The target was CDP-4-dehydro-6-deoxyglucose reductase from Bacillales, possibly a single domain of the enzyme. The site lay mainly across its beta strands, with adjoining loops and a helix at the edge. The binder was a nanobody of 121 residues.

Target sequence: MYKVKVLNQNGIQQELVCKDNQTLLDAANIQGVTINYACKGGGCGLCKIKVNEGSYERGKSSKAVLPDSEREQDYTLACKTFPKSDMQVLV

Starting nanobody: QLQLVESGGGLVQAGGSMRLSCAASGTFEILVMGWHRQAPGKQRELVARIMDEIITYDDSVKGRFTISRDNTKNTVYLQMNSLKVEDTAVYYCAAIVQVRRGGKRYLELYWGQGTQVTVSS

Computed backbone of the complex, before any changes:
Amino acid sequence: MYKVKVLNQNGIQQELVCKDNQTLLDAANIQGVTINYACKGGGCGLCKIKVNEGSYERGKSSKAVLPDSEREQDYTLACKTFPKSDMQVLV
Amino acid sequence: QLQLVESGGGLVQAGGSMRLSCAASGTFEILVMGWHRQAPGKQRELVARIMDEIITYDDSVKGRFTISRDNTKNTVYLQMNSLKVEDTAVYYCAAIVQVRRGGKRYLELYWGQGTQVTVSS
Repeated sequence: MYKVKVLNQNGIQQELVCKDNQTLLDAANIQGVTINYACKGGGCGLCKIKVNEGSYERGKSSKAVLPDSEREQDYTLACKTFPKSDMQVLV
Repeated sequence: QLQLVESGGGLVQAGGSMRLSCAASGTFEILVMGWHRQAPGKQRELVARIMDEIITYDDSVKGRFTISRDNTKNTVYLQMNSLKVEDTAVYYCAAIVQVRRGGKRYLELYWGQGTQVTVSS
């Protein structure tokens, strides 16, 4: 299990634990950490976050929602992202 | 220490306009700059912020407020048009910076002192 530090839009810092086979969004929902979403399929973009520190793996998601330029800046969708280390993320 | 200095608040009539400015001083890697507001008896909440090219607005201000940034001055602006009485609040500048300690990266949140915006009918 990996520790994920989440800094949200209101300046609140929370911590969750996430397995490497569990999405960040699912772990956040189970542990009461707020990450916005409208769907869990990677098509809506409401769960977009920026990874400041750590390693992760992406599942499939729309290039229209998460273009390559954003992927290169470590933006990802929480509903399609799996941790591979401890992480720090901005939501 | 990062310091955020807000300016531009005051009294304005409903329907009017006002521009807030916030200058960040110091040599920091600033990842996010933005504005929050706190009305009497309410929690401080996001108004607008800039992270890279991504701008976020609270739904209550979309189409009326515009956030912009001058990277050469580390300054963020909030242009507020079509002001309503319910926009009355203390407006706070906020910045999220990356700080490096012992080979690790950390995120730190800084707040300005706040500036009062009062919209009268």

Every binding outcome described here, like every structure, came from computational prediction and was not measured. Residues are numbered sequentially along each chain, without an antibody numbering scheme. Each step mutated the best design so far, called the parent, and was judged against it.

Predicted binding after R105K, in CDR3, was on par with that of the parent. The arginine had formed a salt bridge with target E53 and a hydrogen bond to the backbone of N52. Lysine gave up both, but lay against E53 and kept the bond from its own backbone to target Q88. The bonds specific to arginine therefore seemed dispensable, though with nothing gained, R105 stayed.

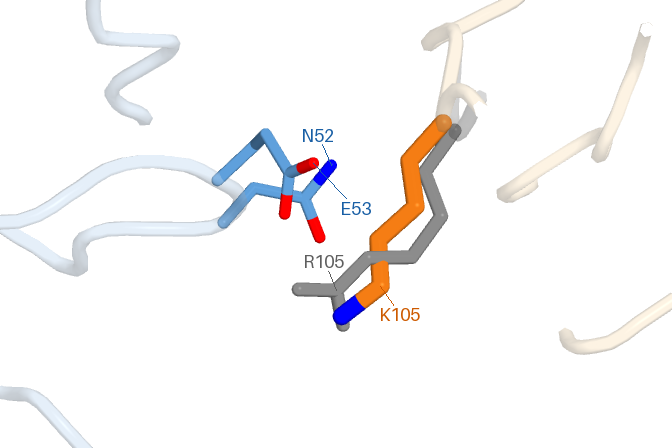
R105K beside target N52 and E53, with the old side chain in gray, the new one in orange and target residues in blue. The close-ups each come from a single predicted structure, whose polar contacts are dashed; the text follows the consensus of the predictions, so the two can differ.

The variant carrying R49H and Y106L had a looser modelled hold on the target and was dropped. In CDR2, R49 had rested against target Q9 and hydrogen-bonded to the backbone of V91, while Y106 in CDR3 only grazed target Q88. The variant could not be placed reliably on the target, and the loss could not be assigned to either mutation.

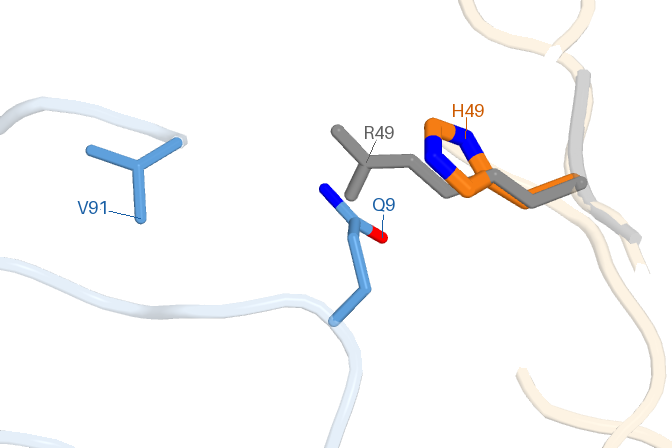
R49H, shown with target Q9 and V91.

L109F, in CDR3, made the binder superior to the parent in predicted binding and was carried forward. Leucine had contacted only G11 of the target, whereas phenylalanine also covered N10, and framework residue H36 gained a hydrogen bond to that asparagine. A broad, flat ring probably suited this stretch, where glycine leaves the backbone open to close packing.

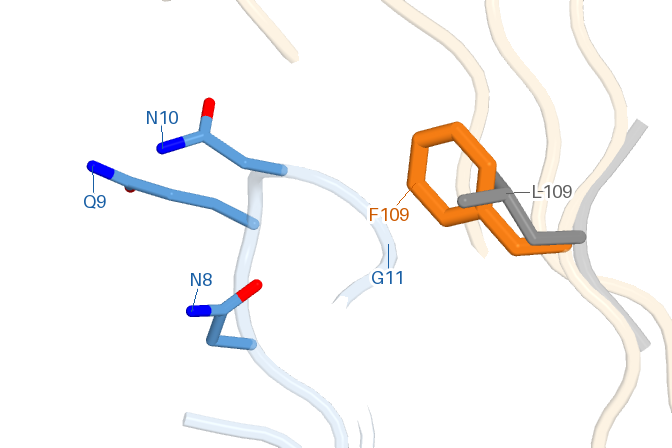
L109F alongside target N8, Q9, N10 and G11.

For I96K, also in CDR3, the prediction was severely impaired binding, so isoleucine was kept. It had sat against the target's L7 and L90. Lysine still reached both and added hydrogen bonds to the target backbone at N8 and V91. Elsewhere, binder L107 gained a backbone bond to target Q13, while R49 lost its bond to V91. The new bonds presumably could not repay the cost of drawing a charge out of water and placing it beside two leucines.

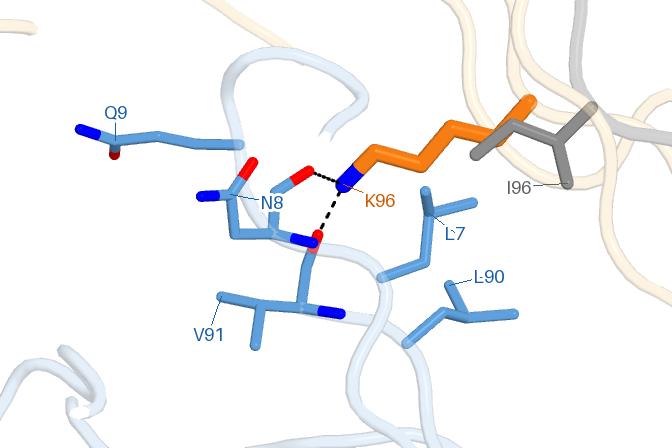
I96K among target L7, N8, Q9, L90 and V91.

Together, the CDR3 mutations Q98R and V99I were predicted to enhance affinity, and both entered the parent. Arginine hydrogen-bonded to target N52 as glutamine had, and position 99 made no lasting contact with the target before or after. The contacts thus did not explain the gain, and neither mutation could be credited alone.

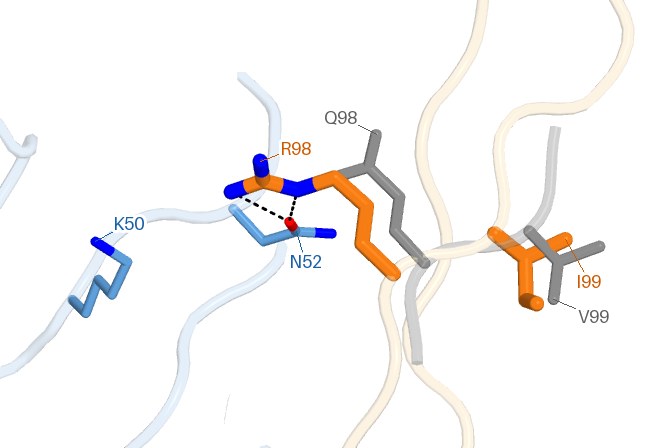
Q98R and V99I, shown with target K50 and N52.

With M51G in CDR2 and F109Y in CDR3, computed binding moved downward, and the pair was set aside. Methionine had packed against target K50, Y75 and L90, but glycine scarcely reached Y75. Tyrosine kept the contacts with target N10 and G11, extended to L7 and Q9, and hydrogen-bonded to the Q9 backbone. Packing was also lost between binder R49 and target Q9, and between binder L107 and target L90. The gap left by methionine was a plausible cause, although tyrosine may have contributed.

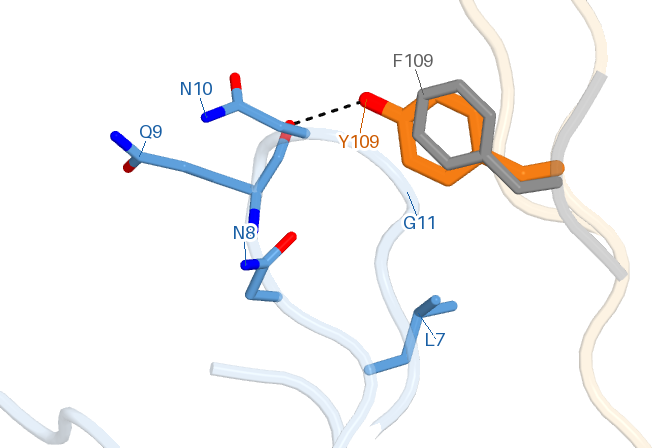
F109Y beside the target stretch from L7 to G11.

Expected binding after L31Y in CDR1 and M51F in CDR2 was far worse than that of the parent, which stood. L31 had only brushed target N52 and L90, while M51 lay against K50, Y75 and L90. No dependable arrangement of the complex emerged. Two rigid rings may have crowded the area around L90, but there were no contacts to confirm it.

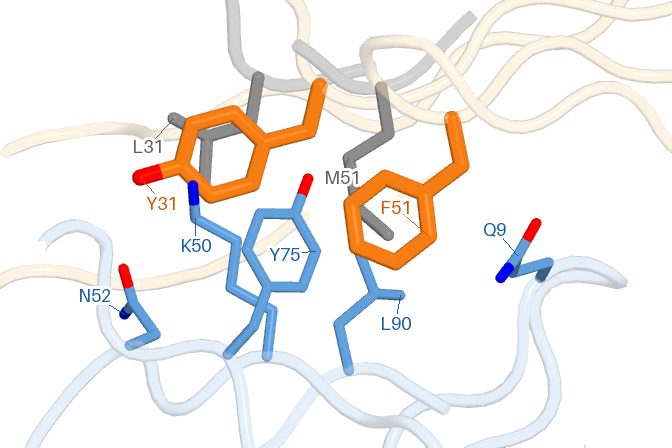
M51F and L31Y with target Q9, K50, N52, Y75 and L90.

Judged against the parent, the M51L variant's predicted hold was neither firmer nor looser, and methionine remained. Leucine preserved the packing with target Y75 and L90 but not K50, and binder R105 stopped packing against target E53. Covering Y75 and L90 with an aliphatic side chain appeared to be enough here.

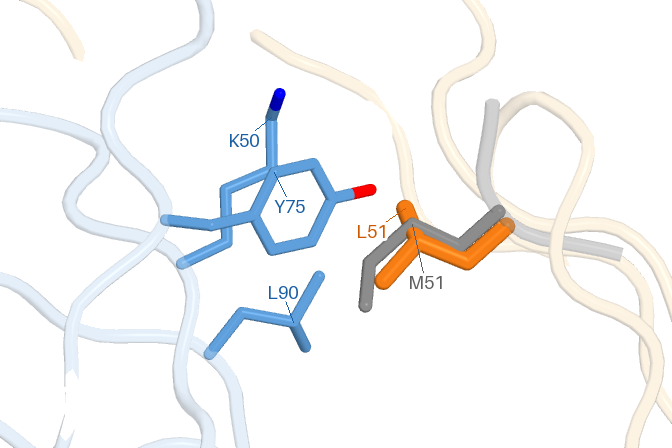
M51L next to target K50, Y75 and L90.

R98D with R105W made the binder far inferior in modelled binding, and neither was retained. Both arginines had hydrogen-bonded to target N52, and R105 had also paired with E53 and bonded through its backbone to Q88. The variant had no trustworthy docked structure. Removing two positive charges and adding a negative one near E53 could have been unfavorable, as could the bulk of tryptophan.

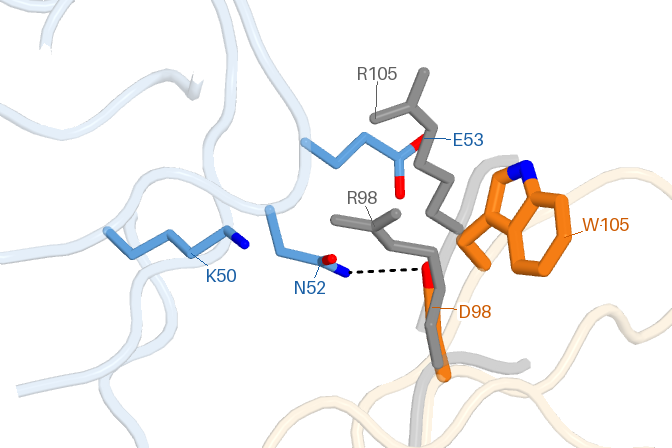
R105W and R98D with target K50, N52 and E53.

For Y57A, in CDR2, the calculation returned essentially unaltered binding, and the parent was unchanged. Neither tyrosine nor alanine was in steady contact with the target, which probably explained why a large ring could be removed at no evident cost.

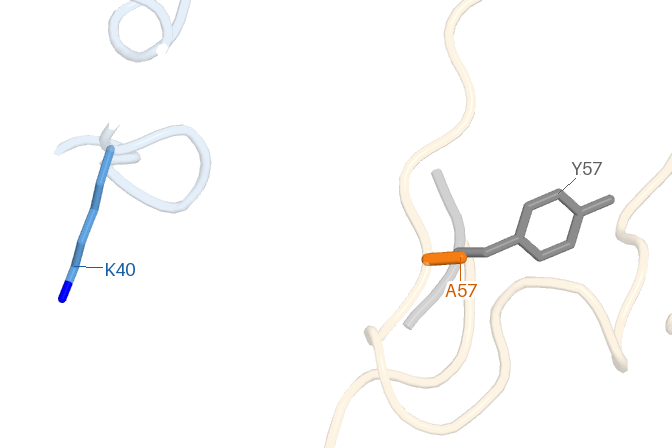
Y57A, shown with target K40.

R105Y, compared with the parent, was predicted to reduce affinity and was not adopted. Tyrosine kept the backbone hydrogen bond to target Q88 but lost the salt bridge to E53, the bond to the N52 backbone and the packing against both residues. Binder R98 picked up a bond to that backbone, apparently without making up the difference. Since lysine had been tolerated, the position seemed to prefer a long, flexible, positive side chain able to lie along E53.

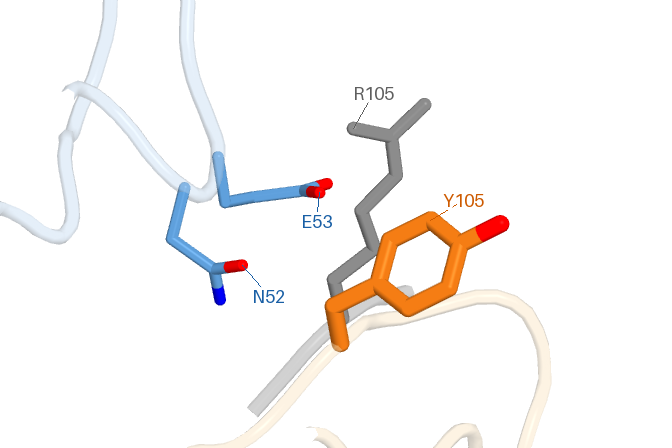
R105Y beside target N52 and E53.

K104R, in CDR3, moved predicted binding in neither direction, so lysine stayed. Both side chains made only glancing contact with target E53. The exchange conserved the charge at the margin of the interface and likely gave the target little to distinguish.

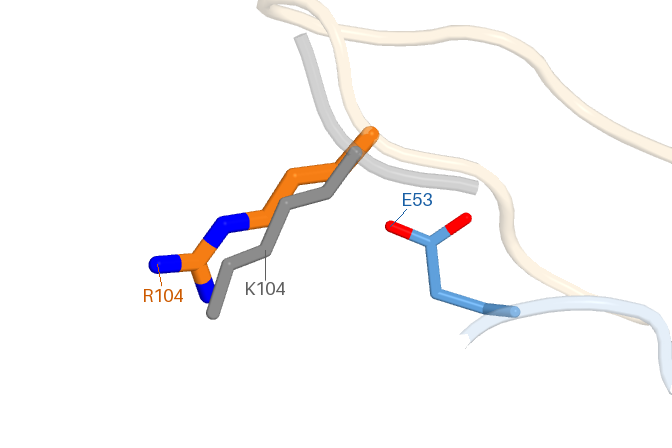
K104R near target E53.

Computed binding after Y106D was better than that of the parent, and this variant took its place. Tyrosine had merely skimmed target N52 and Q88. Aspartate formed a salt bridge with target K5, a hydrogen bond to Q88 and, through its backbone, another to N52. Its CDR3 neighbors adjusted too: K104 settled against target E53 and L107 against Q88, while R105 lost its backbone bond to Q88. A short acid evidently matched this lysine and these amides better than a largely idle ring.

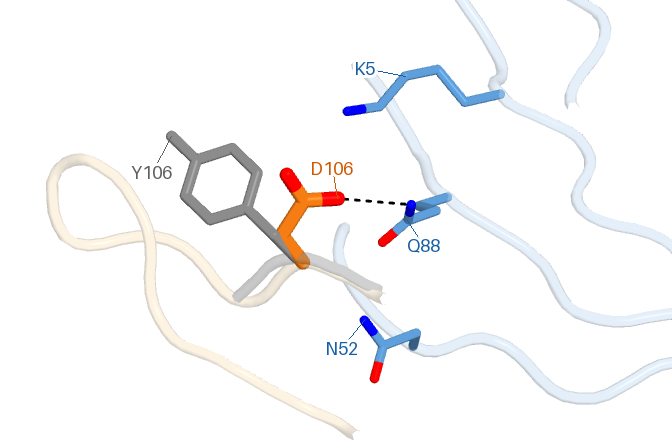
Y106D with target K5, N52 and Q88.

M51L, repeated on the new parent, left the modelled hold about as firm as before and was not kept. Leucine again covered target Y75 and L90 while giving up K50, supporting the inference that this position's contact with K50 mattered little.

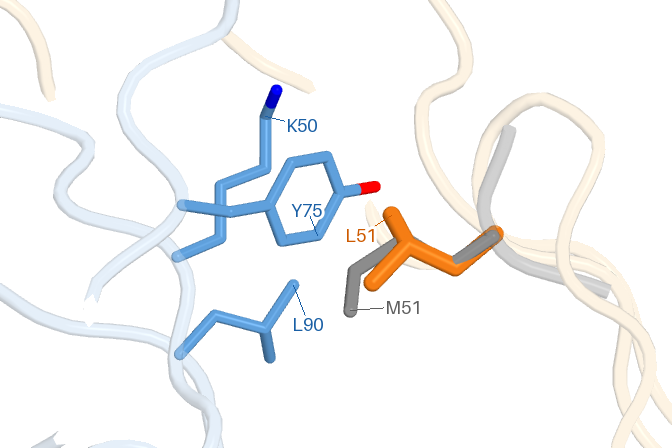
M51L amid target K50, Y75 and L90.

I54E in CDR2, combined with F109Y, made the binder inferior to the parent in predicted binding, and both were discarded. Isoleucine had packed against target Y75, whereas glutamate lost that contact and sat near the likewise negative E70 of the target helix. Tyrosine covered target Q9, N10 and G11, as phenylalanine by then did, and added a bond to the Q9 backbone. Binder L31 also lost its packing with target L90. Repulsion and lost packing at position 54 offered the simplest reading, but the mutations were not tested separately.

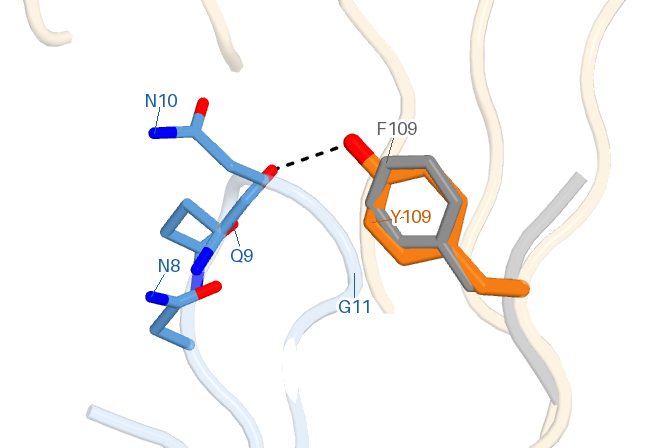
F109Y alongside target N8, Q9, N10 and G11.

With R98L and R105S, expected binding went sharply downward, and the parent was retained. Leucine relieved the closeness of R98 to the similarly charged target K50, but lost the hydrogen bond to N52. Serine made only a backbone bond to target Q88, in place of arginine's packing and hydrogen bonds at N52 and E53. Binder L31 and K104 lost their packing with L90 and E53, respectively, and D106 its backbone bond to N52. The polar network around N52 seemed to outweigh any relief of repulsion.

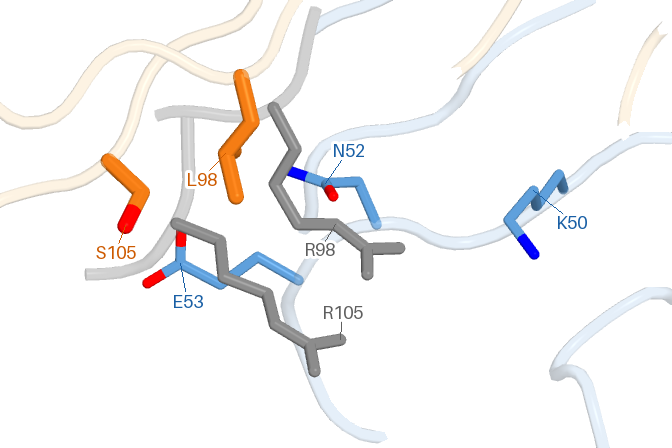
R105S and R98L with target K50, N52 and E53.

The best design overall was the parent established by Y106D. It carried Q98R, V99I, Y106D and L109F, had a confidently modelled interface, and ranked far above the start in predicted binding.

Final nanobody: QLQLVESGGGLVQAGGSMRLSCAASGTFEILVMGWHRQAPGKQRELVARIMDEIITYDDSVKGRFTISRDNTKNTVYLQMNSLKVEDTAVYYCAAIVRIRRGGKRDLEFYWGQGTQVTVSS

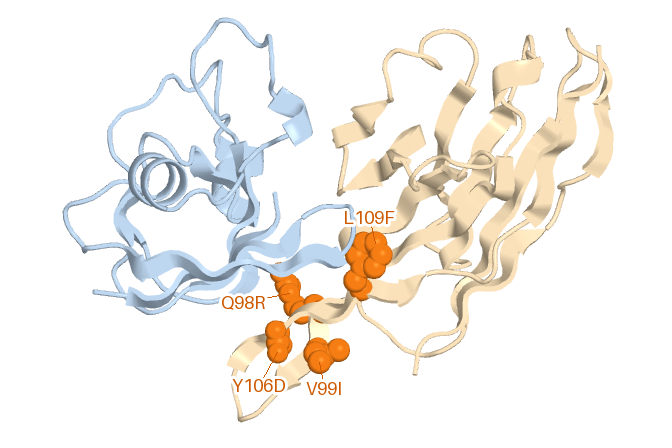
The whole final complex, with the target in pale blue, the binder in pale orange and side chains that differ from the start as orange spheres.

The predictions favored a binder that covered the target's L7, L90 and Y75 with nonpolar side chains, supplied here by L31, M51, I54, I96 and L107. Methionine and leucine served about equally at 51. Over target Q9, N10 and G11, phenylalanine at 109 was preferred to leucine, with framework H36 and L46 contacting the same loop. Binder D52 paired with target K50 and hydrogen-bonded to Y75, although it, like H36, L46 and L107, was never varied.

On the polar side of the site, the favored arrangement was a hydrogen-bonding side chain at binder position 98 for target N52, a long positive one at 105 along N52 and E53, and aspartate at 106 facing K5 and Q88. Binder positions 57 and 104 were indifferent to the one change tried at each.

The predictions argued most directly against lysine at 96 and, less strongly, tyrosine at 105. On the weaker evidence of paired mutations, they also disfavored replacing both arginines at 98 and 105, glycine at 51, rings at both 31 and 51, an acid at 54 near target E70, and R49H with Y106L. Tyrosine at 109 appeared only in losing pairs, so its own effect remained open. Extra hydrogen bonds did not ensure better predicted binding, particularly when they brought a charge onto the nonpolar patch formed by L7 and L90.